The target is mouse PDZ domain containing protein 1.

Target sequence: GSSGSSGRVVVIKKGSNGYGFYLRAGPEQKGQIIKDIEPGSPAEAAGLKNNDLVVAVNGKSVEALDHDGVVEMIRKGGDQTTLLVLDKEAESIYSLSGPSSG

Starting nanobody, numbered sequentially along its chain: QVQLVESGGGVVQPGRSLRLSCAASGSTISNYFMGWYRQAPGKQRELVASISSSGRTINYADSVKGRFTISRDNSKNTMYLQMNSLKPEDTAVYYCYAYPVSPSTRIPFNFPEYWGQGTQVTVSS

Co-folded model of the target and the binder:
Amino acid sequence: GSSGSSGRVVVIKKGSNGYGFYLRAGPEQKGQIIKDIEPGSPAEAAGLKNNDLVVAVNGKSVEALDHDGVVEMIRKGGDQTTLLVLDKEAESIYSLSGPSSG
Amino acid sequence: QVQLVESGGGVVQPGRSLRLSCAASGSTISNYFMGWYRQAPGKQRELVASISSSGRTINYADSVKGRFTISRDNSKNTMYLQMNSLKPEDTAVYYCYAYPVSPSTRIPFNFPEYWGQGTQVTVSS
């Protein structure tokens, strides 16, 4: 994991090309995961990391929402979004055998 | 490009029910987030209800929760709004809207949005 904390608040102001990240549905549509953070983007500058799990948007829990429900929560916030994210816990996912290398 | 056409509006007495339909053509709605907005005279357009492409995420405005039910039937390419226990405050033009989504979505500045022409709902005694 990162920084030793599993939860953090990331505030991202939209640039001319958006925030610069992708959302992908996690296994069985449980949660949304940050992917493909664009180099030099607002998302990168704000400290968002690949594989962060999004648990709240603008102060509201999104853990029960499906993919496009979370997309809508981000979209309707306008030019800024505040995400509460959790690191992928390295201990619970045995890091030397991660999903693709397993 | 999707085109949306609302139907089912009308004039009803308080306490009665109406069911609005939003029929889509030009594209299947299976990959669309959809919903209903309404606008009363002199007021800003407000969200009434929304439903995700899978149907698993549903939101309601507090003013309609418990009285209105949004649903979708992808096989008929149609979204519905069942409006029960109607009140004079529900009087408005109701618009359906949609925008496309995918399982892996770049979070951009805008999505293309599609809107219907609206259907009038009037609740009066």
């Amino acid at each position: 994991g990162s920084s030793g904390s599993s939860g953090r608040v990331v505030v991202i102001k939209k640039g001319s090309n958006g925030y610069g990240f992708y959302l992908r549905a996690g296994p069985e549509q449980k949660g949304q995961i940050i992917k493909d953070i664009e180099p030099g983007s607002p998302a990168e500058a704000a400290g968002l990391k690949n594989n962060d799990l999004v648990v709240a948007v603008n102060g509201k829990s999104v853990e029960a929402l499906d993919h496009d429900g979370v997309v809508e929560m981000i979209r309707k916030g306008g030019d800024q979004t505040t995400l509460l994210v959790l690191d992928k816990e390295a201990e619970s996912i045995y890091s030397l055998s991660g999903p693709s290398s397993g | 490009q999707v085109q949306l056409v609302e139907s089912g509006g009308g004039v009803v007495q308080p306490g009665r029910s109406l069911r609005l339909s939003c029929a889509a053509s030009g594209s299947t709605i299976s990959n669309y987030f959809m919903g209903w907005y309404r606008q009363a005279p002199g007021k800003q357009r407000e969200l009434v209800a929304s439903i995700s492409s899978s149907g698993r995420t549903i939101n309601y405005a507090d003013s309609v929760k418990g009285r209105f039910t949004i649903s979708r039937d992808n096989s008929k390419n149609t979204m519905y709004l069942q409006m029960n226990s109607l009140k004079p405050e529900d009087t408005a033009v109701y618009y359906c809207y949609a925008y496309p989504v995918s399982p892996s979505t770049r979070i951009p500045f805008n999505f293309p949005e599609y809107w219907g022409q609206g259907t009038q709902v009037t609740v009066s005694s």

All structures and outcomes here are computational predictions, and no affinity has been measured.

We begin with the swap P103->M in the nanobody's CDR3, where the proline only grazes the target's L23, R24, A25 and H67. The calculation strongly favors the change. M103 forms a backbone-to-backbone hydrogen bond with target A25, and binder F109 comes to rest on target V71, although binder Y99 leaves target R75. The gain may come from a better-seated loop more than from the methionine side chain. This design becomes the template, the best so far, on which further swaps are made.

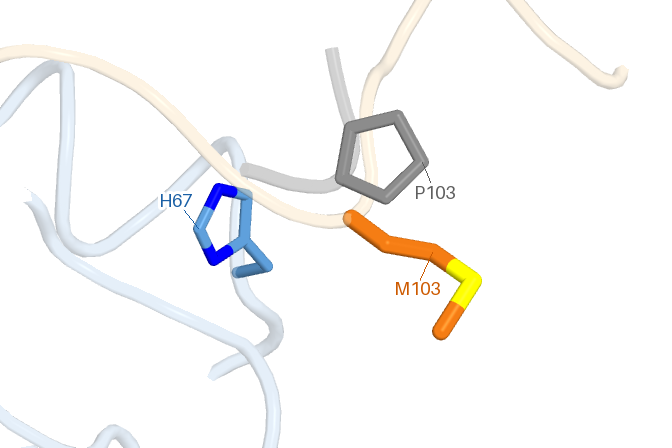
P103->M beside target H67, with the old side chain in gray, the new one in orange and the target in blue. The close-ups each come from a single predicted structure, whose polar contacts are dashed; only those that persist from model to model count as bonds in the text.

Next is T57->Y, in CDR2. The threonine lies against the target's L65 and G69 and hydrogen-bonds to its D66. This swap is predicted to impair binding severely, so we keep the template. The tyrosine contacts target L65, D66, D68 and G69, but the hydrogen bond is gone, and binder S52 and S54 lose theirs to D66 too. In this model, the ring seems to be accommodated at the expense of the loop's polar contacts.

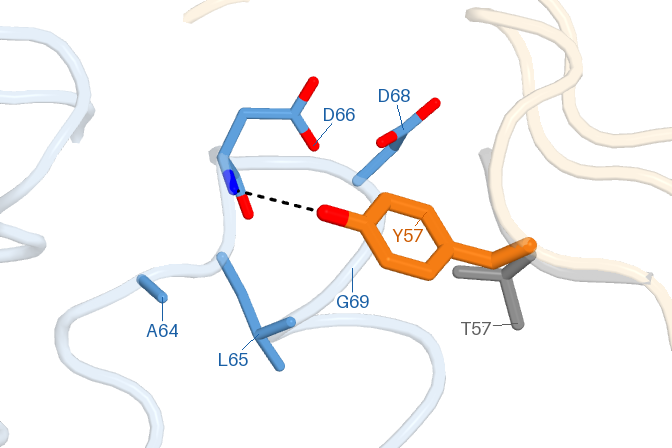
T57->Y with target A64, L65, D66, D68 and G69, the old binder laid onto the new pose.

Staying in CDR2, we try S54->D, replacing a serine that hydrogen-bonds to target D66. The predicted effect is strongly negative, and the swap is dropped. No reliable pose emerges, so there are no new contacts to inspect. A plausible cause is that a hydrogen-bond donor has given way to a negative charge, right beside another one.

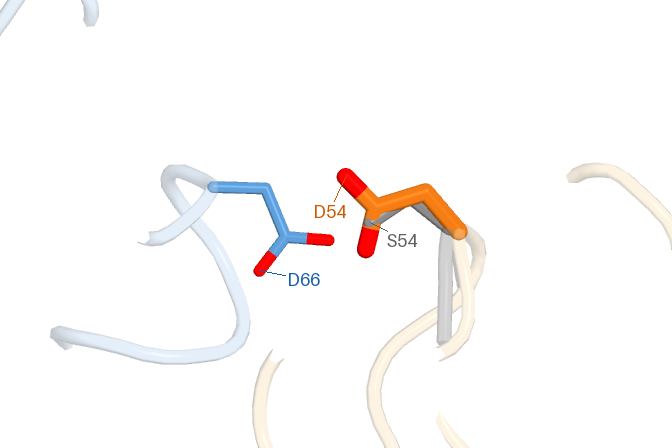
S54->D near target D66, the variant laid onto the earlier design's pose.

The following round combines M103->P/I107->L. M103 has its backbone bond to target A25, while I107 nestles among the target's Y19, F21, L23, V71 and I74 and pairs its backbone with F21. The calculation is essentially indifferent, and the template stands. The leucine packs against only F21 and I74 of that hydrophobic group, but its backbone bonds to both Y19 and F21, which may compensate. Notice that P103 keeps the A25 bond here, so proline does not in itself prevent it. We cannot tell whether the swaps are each neutral or offset one another.

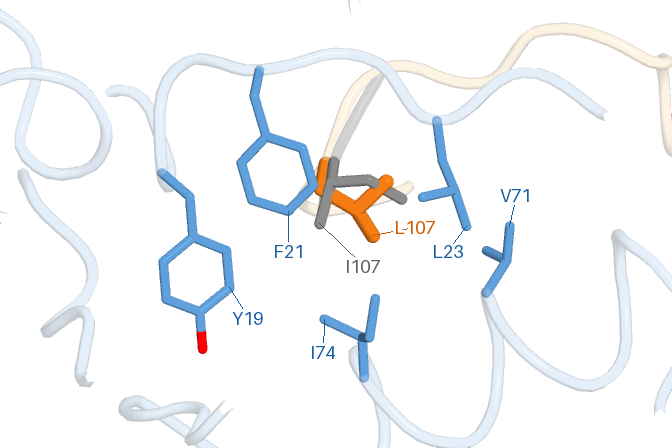
I107->L among target Y19, F21, L23, V71 and I74.

Now consider S104->Y/F109->Y, both in CDR3. The serine makes only glancing contact with the target's Y22, L23, R24 and H67, and the phenylalanine rests on its V71. The result is a much better predicted binder, and both swaps enter the template. Y104 lies against target Y22, R24 and K35 and hydrogen-bonds to D36, whereas Y109 merely brushes V71 and R75. Binder M103 also gains contact with target Q29 and H67, and binder R56 bonds to the backbone of target E28. The contacts point toward Y104 covering a previously underused surface, but neither swap is tested alone.

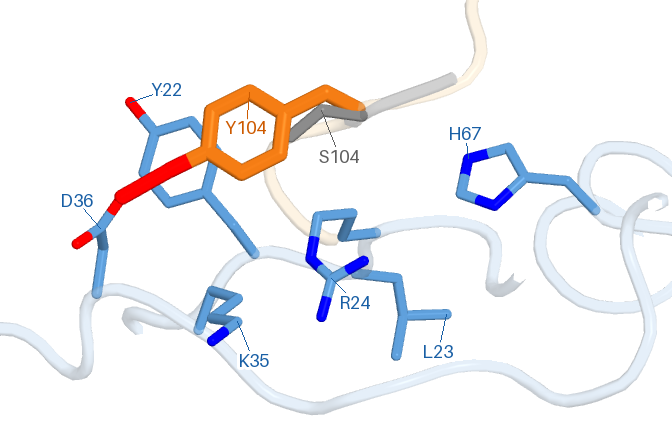
S104->Y with target Y22, L23, R24, K35, D36 and H67.

Y104->P then replaces the ring that spans target Y22, R24 and K35 and bonds to D36. This is computed to be highly unfavorable, and the tyrosine stays. Proline still touches Y22 and R24 but reaches neither K35 nor D36. Binder M103 also loses its backbone bond to target A25, and binder R56 its contacts with target E28 and D66. Both the shorter reach and a constrained backbone probably contribute.

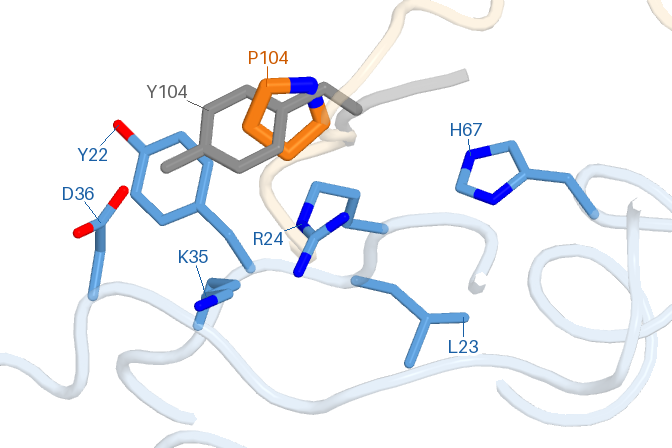
Y104->P with target Y22, L23, R24, K35, D36 and H67.

We return to T57->Y, on a template that now carries Y104 and Y109. The threonine touches target L65 and G69 and hydrogen-bonds to the side chain and backbone of D66. This time the swap is predicted to improve binding, and it is carried forward. The ring extends from L65 and G69 to E72 and M73 on the target's helix, while binder S52 and S54 keep their bonds to D66. Tyrosine apparently pays off when it adds surface without disturbing those serines. The contacts do not explain how the CDR3 swaps allow this, but one swap can evidently fare differently in different backgrounds.

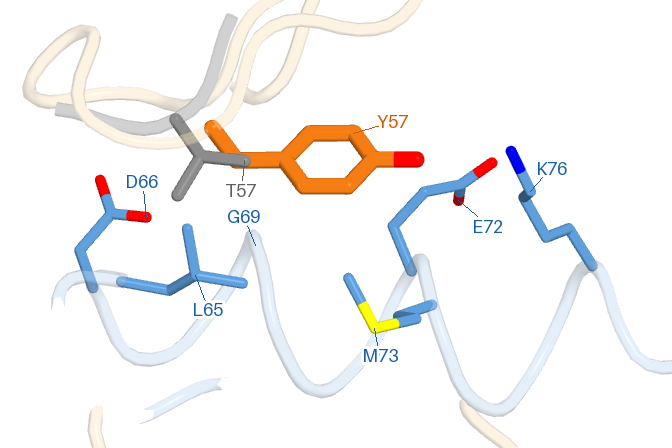
T57->Y with target L65, D66, G69, E72, M73 and K76.

The next pair is S54->N/T105->S. S54 hydrogen-bonds to target D66 through both backbone and side chain. T105 pairs its backbone with target L23, hydrogen-bonds to H67 and touches V71. The calculation heavily disfavors the pair, and neither is kept. N54 still touches D66 but no longer bonds to it. S105 preserves the threonine's hydrogen bonds but, lacking the methyl group, loses V71. Either loss could matter, and this round cannot separate them.

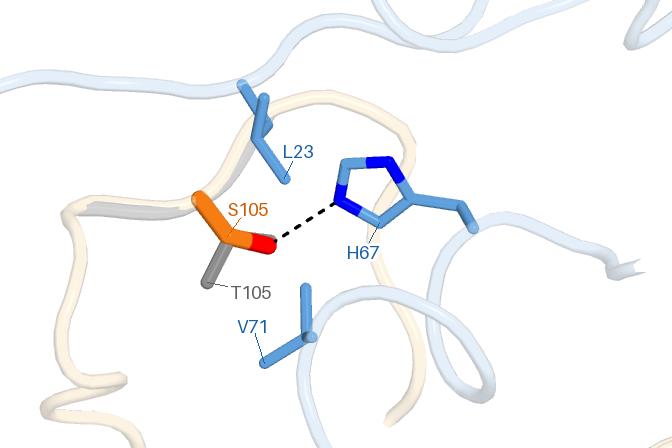
T105->S with target L23, H67 and V71.

I58->T alters a CDR2 residue that has no persistent contact with the target. Predicted binding hardly moves, and the template is unchanged. The threonine makes no lasting contact either, which probably explains the indifference.

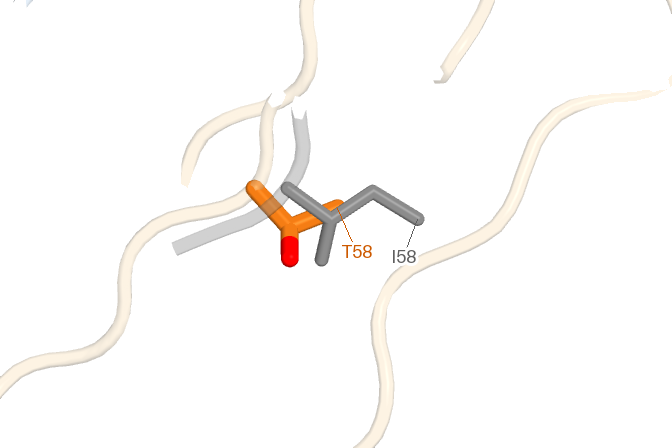
I58->T, with no target residue close enough to be drawn.

With T105->D we revisit the threonine that bonds to target L23 and H67 and leans on V71. The variant is a far poorer predicted binder and is set aside. Like serine, aspartate retains the hydrogen bonds and loses V71. That shared loss suggests the small nonpolar contact matters, although placing a charge near the valine may add its own cost.

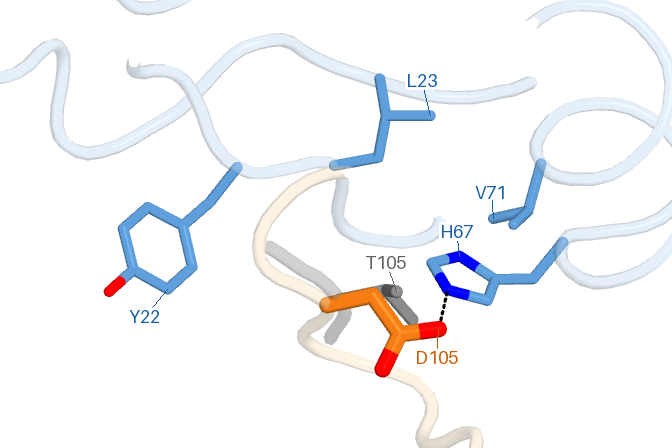
T105->D with target Y22, L23, H67 and V71.

F33->R/Y99->H changes CDR1 and CDR3 together. The phenylalanine lies over the target's D68 and E72, and the tyrosine hydrogen-bonds to E72. The predicted effect is large and negative, so both original residues remain. R33 forms salt bridges with target D66 and D68, and H99 bonds to D68, but neither holds E72. Meanwhile binder S52, S53 and S54 each lose hydrogen bonding to those aspartates. The new residues may be competing with the serines, though we cannot assign the damage to either swap.

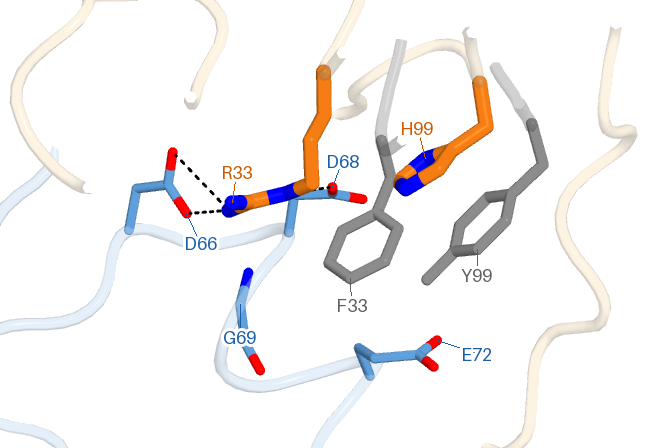
F33->R/Y99->H with target D66, D68, G69 and E72.

Then comes R106->E. This CDR3 arginine forms a salt bridge with target E38, lies against Y22 and hydrogen-bonds to the backbone of N17. The swap is strongly disfavored by the calculation and is discarded. The model cannot settle on a dependable pose. Most likely, glutamate turns the attraction to E38 into repulsion, and it cannot donate the bond to N17.

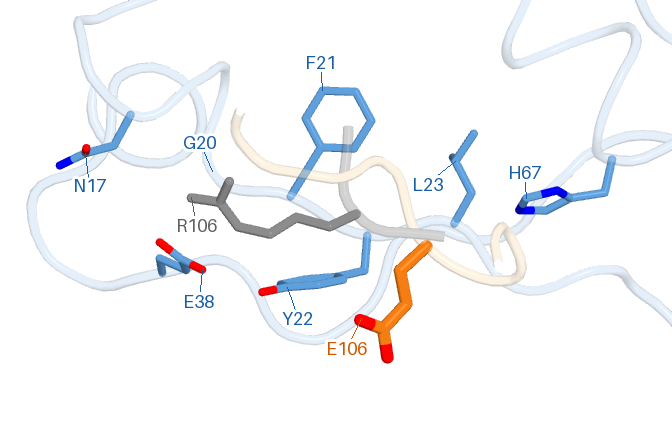
R106->E with target N17, G20, F21, Y22, L23, E38 and H67.

M103->G removes a side chain that touches the target's A25, Q29 and H67, at a position whose backbone bonds to A25. The variant is about as good a predicted binder as the template, which we retain. Glycine gives up the packing but keeps the backbone bond, so the methionine side chain appears dispensable in this background.

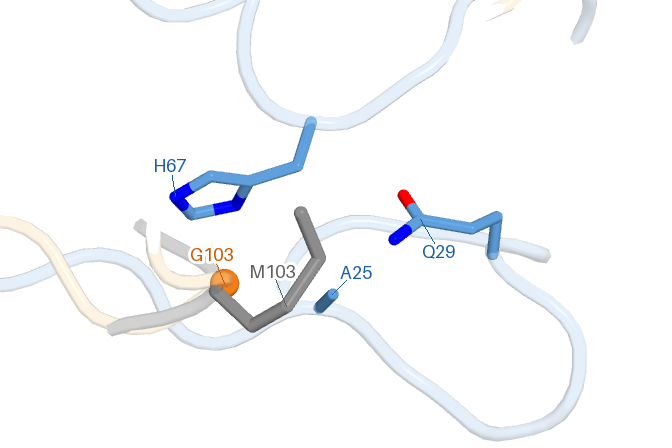
M103->G with target A25, Q29 and H67.

Back in CDR2, S52->R replaces a serine hydrogen-bonded to target D66. It is predicted to impair binding sharply and goes no further. The arginine makes a salt bridge with target D68, but the D66 bond disappears, and binder S53 and F33 both lose their hold on D68. As in the round with R33, a new salt bridge seems a poor trade for closely fitted serine bonds.

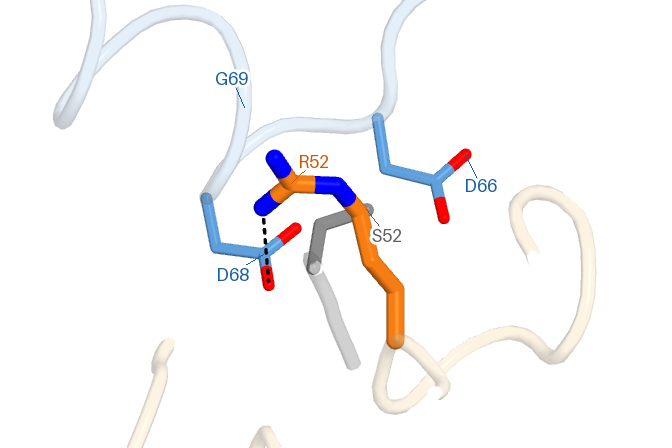
S52->R with target D66, D68 and G69.

Nearby, R56->S shortens a residue that contacts target L65 and D66 and bonds to the backbone of E28. The predicted effect is negligible, and R56 stays in the template. Serine loses E28 but keeps L65 and hydrogen-bonds to the backbone and side chain of D66. One set of polar contacts plausibly substitutes for the other.

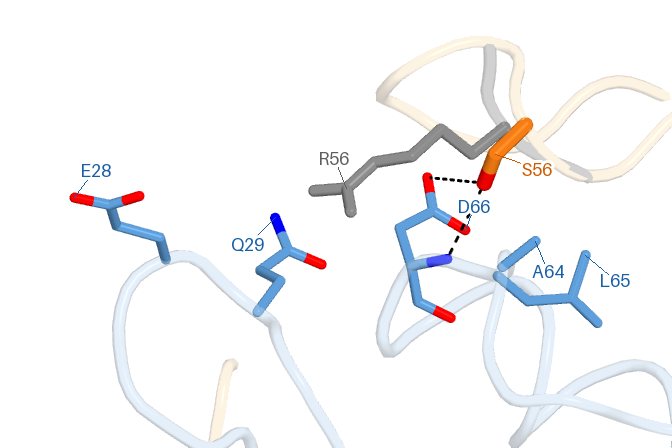
R56->S with target E28, Q29, A64, L65 and D66.

M103->D puts a charge where methionine contacts target A25, Q29 and H67. This is computed to be roughly neutral, so the template holds. The packing goes, as does the backbone bond from binder S102 to target H67, yet the backbone bond to A25 survives. That bond is common to all the similarly rated variants at 103, suggesting that the main chain does the work here.

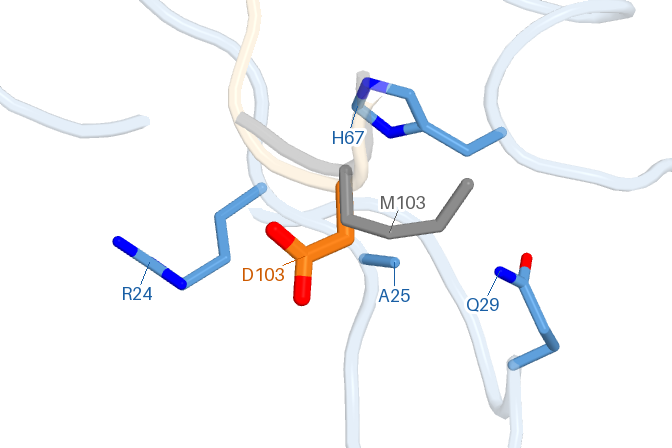
M103->D with target R24, A25, Q29 and H67.

In S53->Y, the outgoing serine hydrogen-bonds to target D68 through both its backbone and its hydroxyl. The variant is a poorer predicted binder, though the drop is not drastic, and it is not adopted. Tyrosine keeps the backbone bond, rests on D66 and D68 and bonds to target Q29. These additions apparently fail to repay the lost side-chain bond to D68 and the lost contact between binder R56 and target L65.

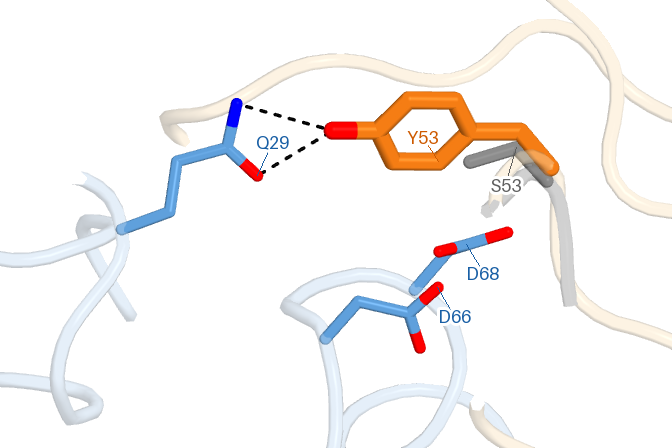
S53->Y with target Q29, D66 and D68.

Y99->K exchanges the tyrosine that hydrogen-bonds to target E72 for a positively charged residue. The swap is computed to be very unfavorable, and the template is kept. No trustworthy pose is found, so any explanation is tentative. Lysine could in principle pair with E72, but the rigid tyrosine may be needed to position that bond or to support CDR3.

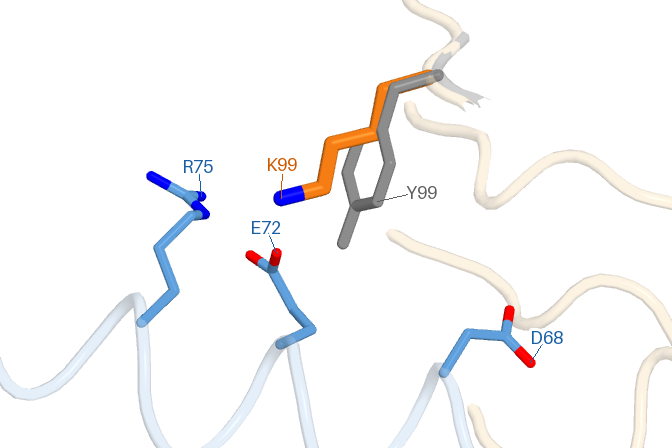
Y99->K with target D68, E72 and R75, the variant laid onto the earlier design's pose.

The best design overall therefore carries T57->Y/P103->M/S104->Y/F109->Y. It is a far better predicted binder than the starting nanobody, and its interface is modelled with confidence.

Final sequence: QVQLVESGGGVVQPGRSLRLSCAASGSTISNYFMGWYRQAPGKQRELVASISSSGRYINYADSVKGRFTISRDNSKNTMYLQMNSLKPEDTAVYYCYAYPVSMYTRIPYNFPEYWGQGTQVTVSS

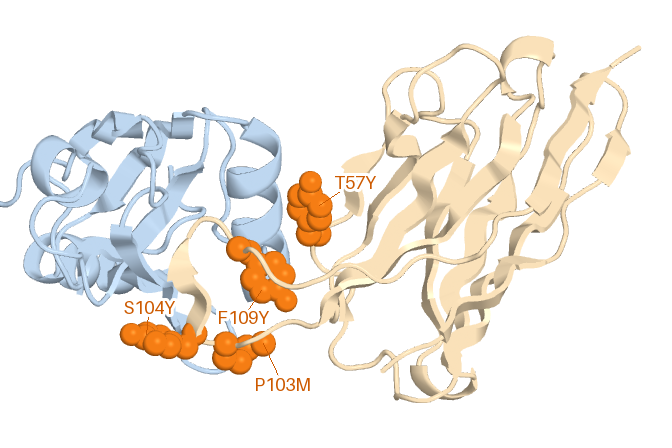
The whole final complex, with the target in pale blue, the binder in pale orange and the side chains that differ from the start as orange spheres.

So what does this target want? The predictions favor a CDR3 whose backbone pairs with target A25, L23 and F21, through binder positions 103, 105 and 107. The side chain at 103 can vary. At 104 they favor tyrosine, reaching across target Y22, R24 and K35 to D36, and at 105 threonine, which serves both H67 and V71. Position 106 suits an arginine facing target E38, and 107 a branched hydrophobic residue next to F21 and I74.

Around the target's D66 and D68, the predictions favor small hydrogen-bond donors, namely serines at binder positions 52, 53 and 54. Aromatic residues at 33 and 99 engage target E72, and a tyrosine at 57 helps when it lies along the helix and leaves the serines in place. Positions 56 and 58 tolerate the swaps tried.

The predictions argue against acidic residues at binder positions 54, 105 and 106, proline at 104, and bulky replacements for the serines at 52 and 53. They also caution against adding positive charge simply because this patch of the target is acidic, since every variant that does so, at 33, 52 or 99, is a much poorer predicted binder.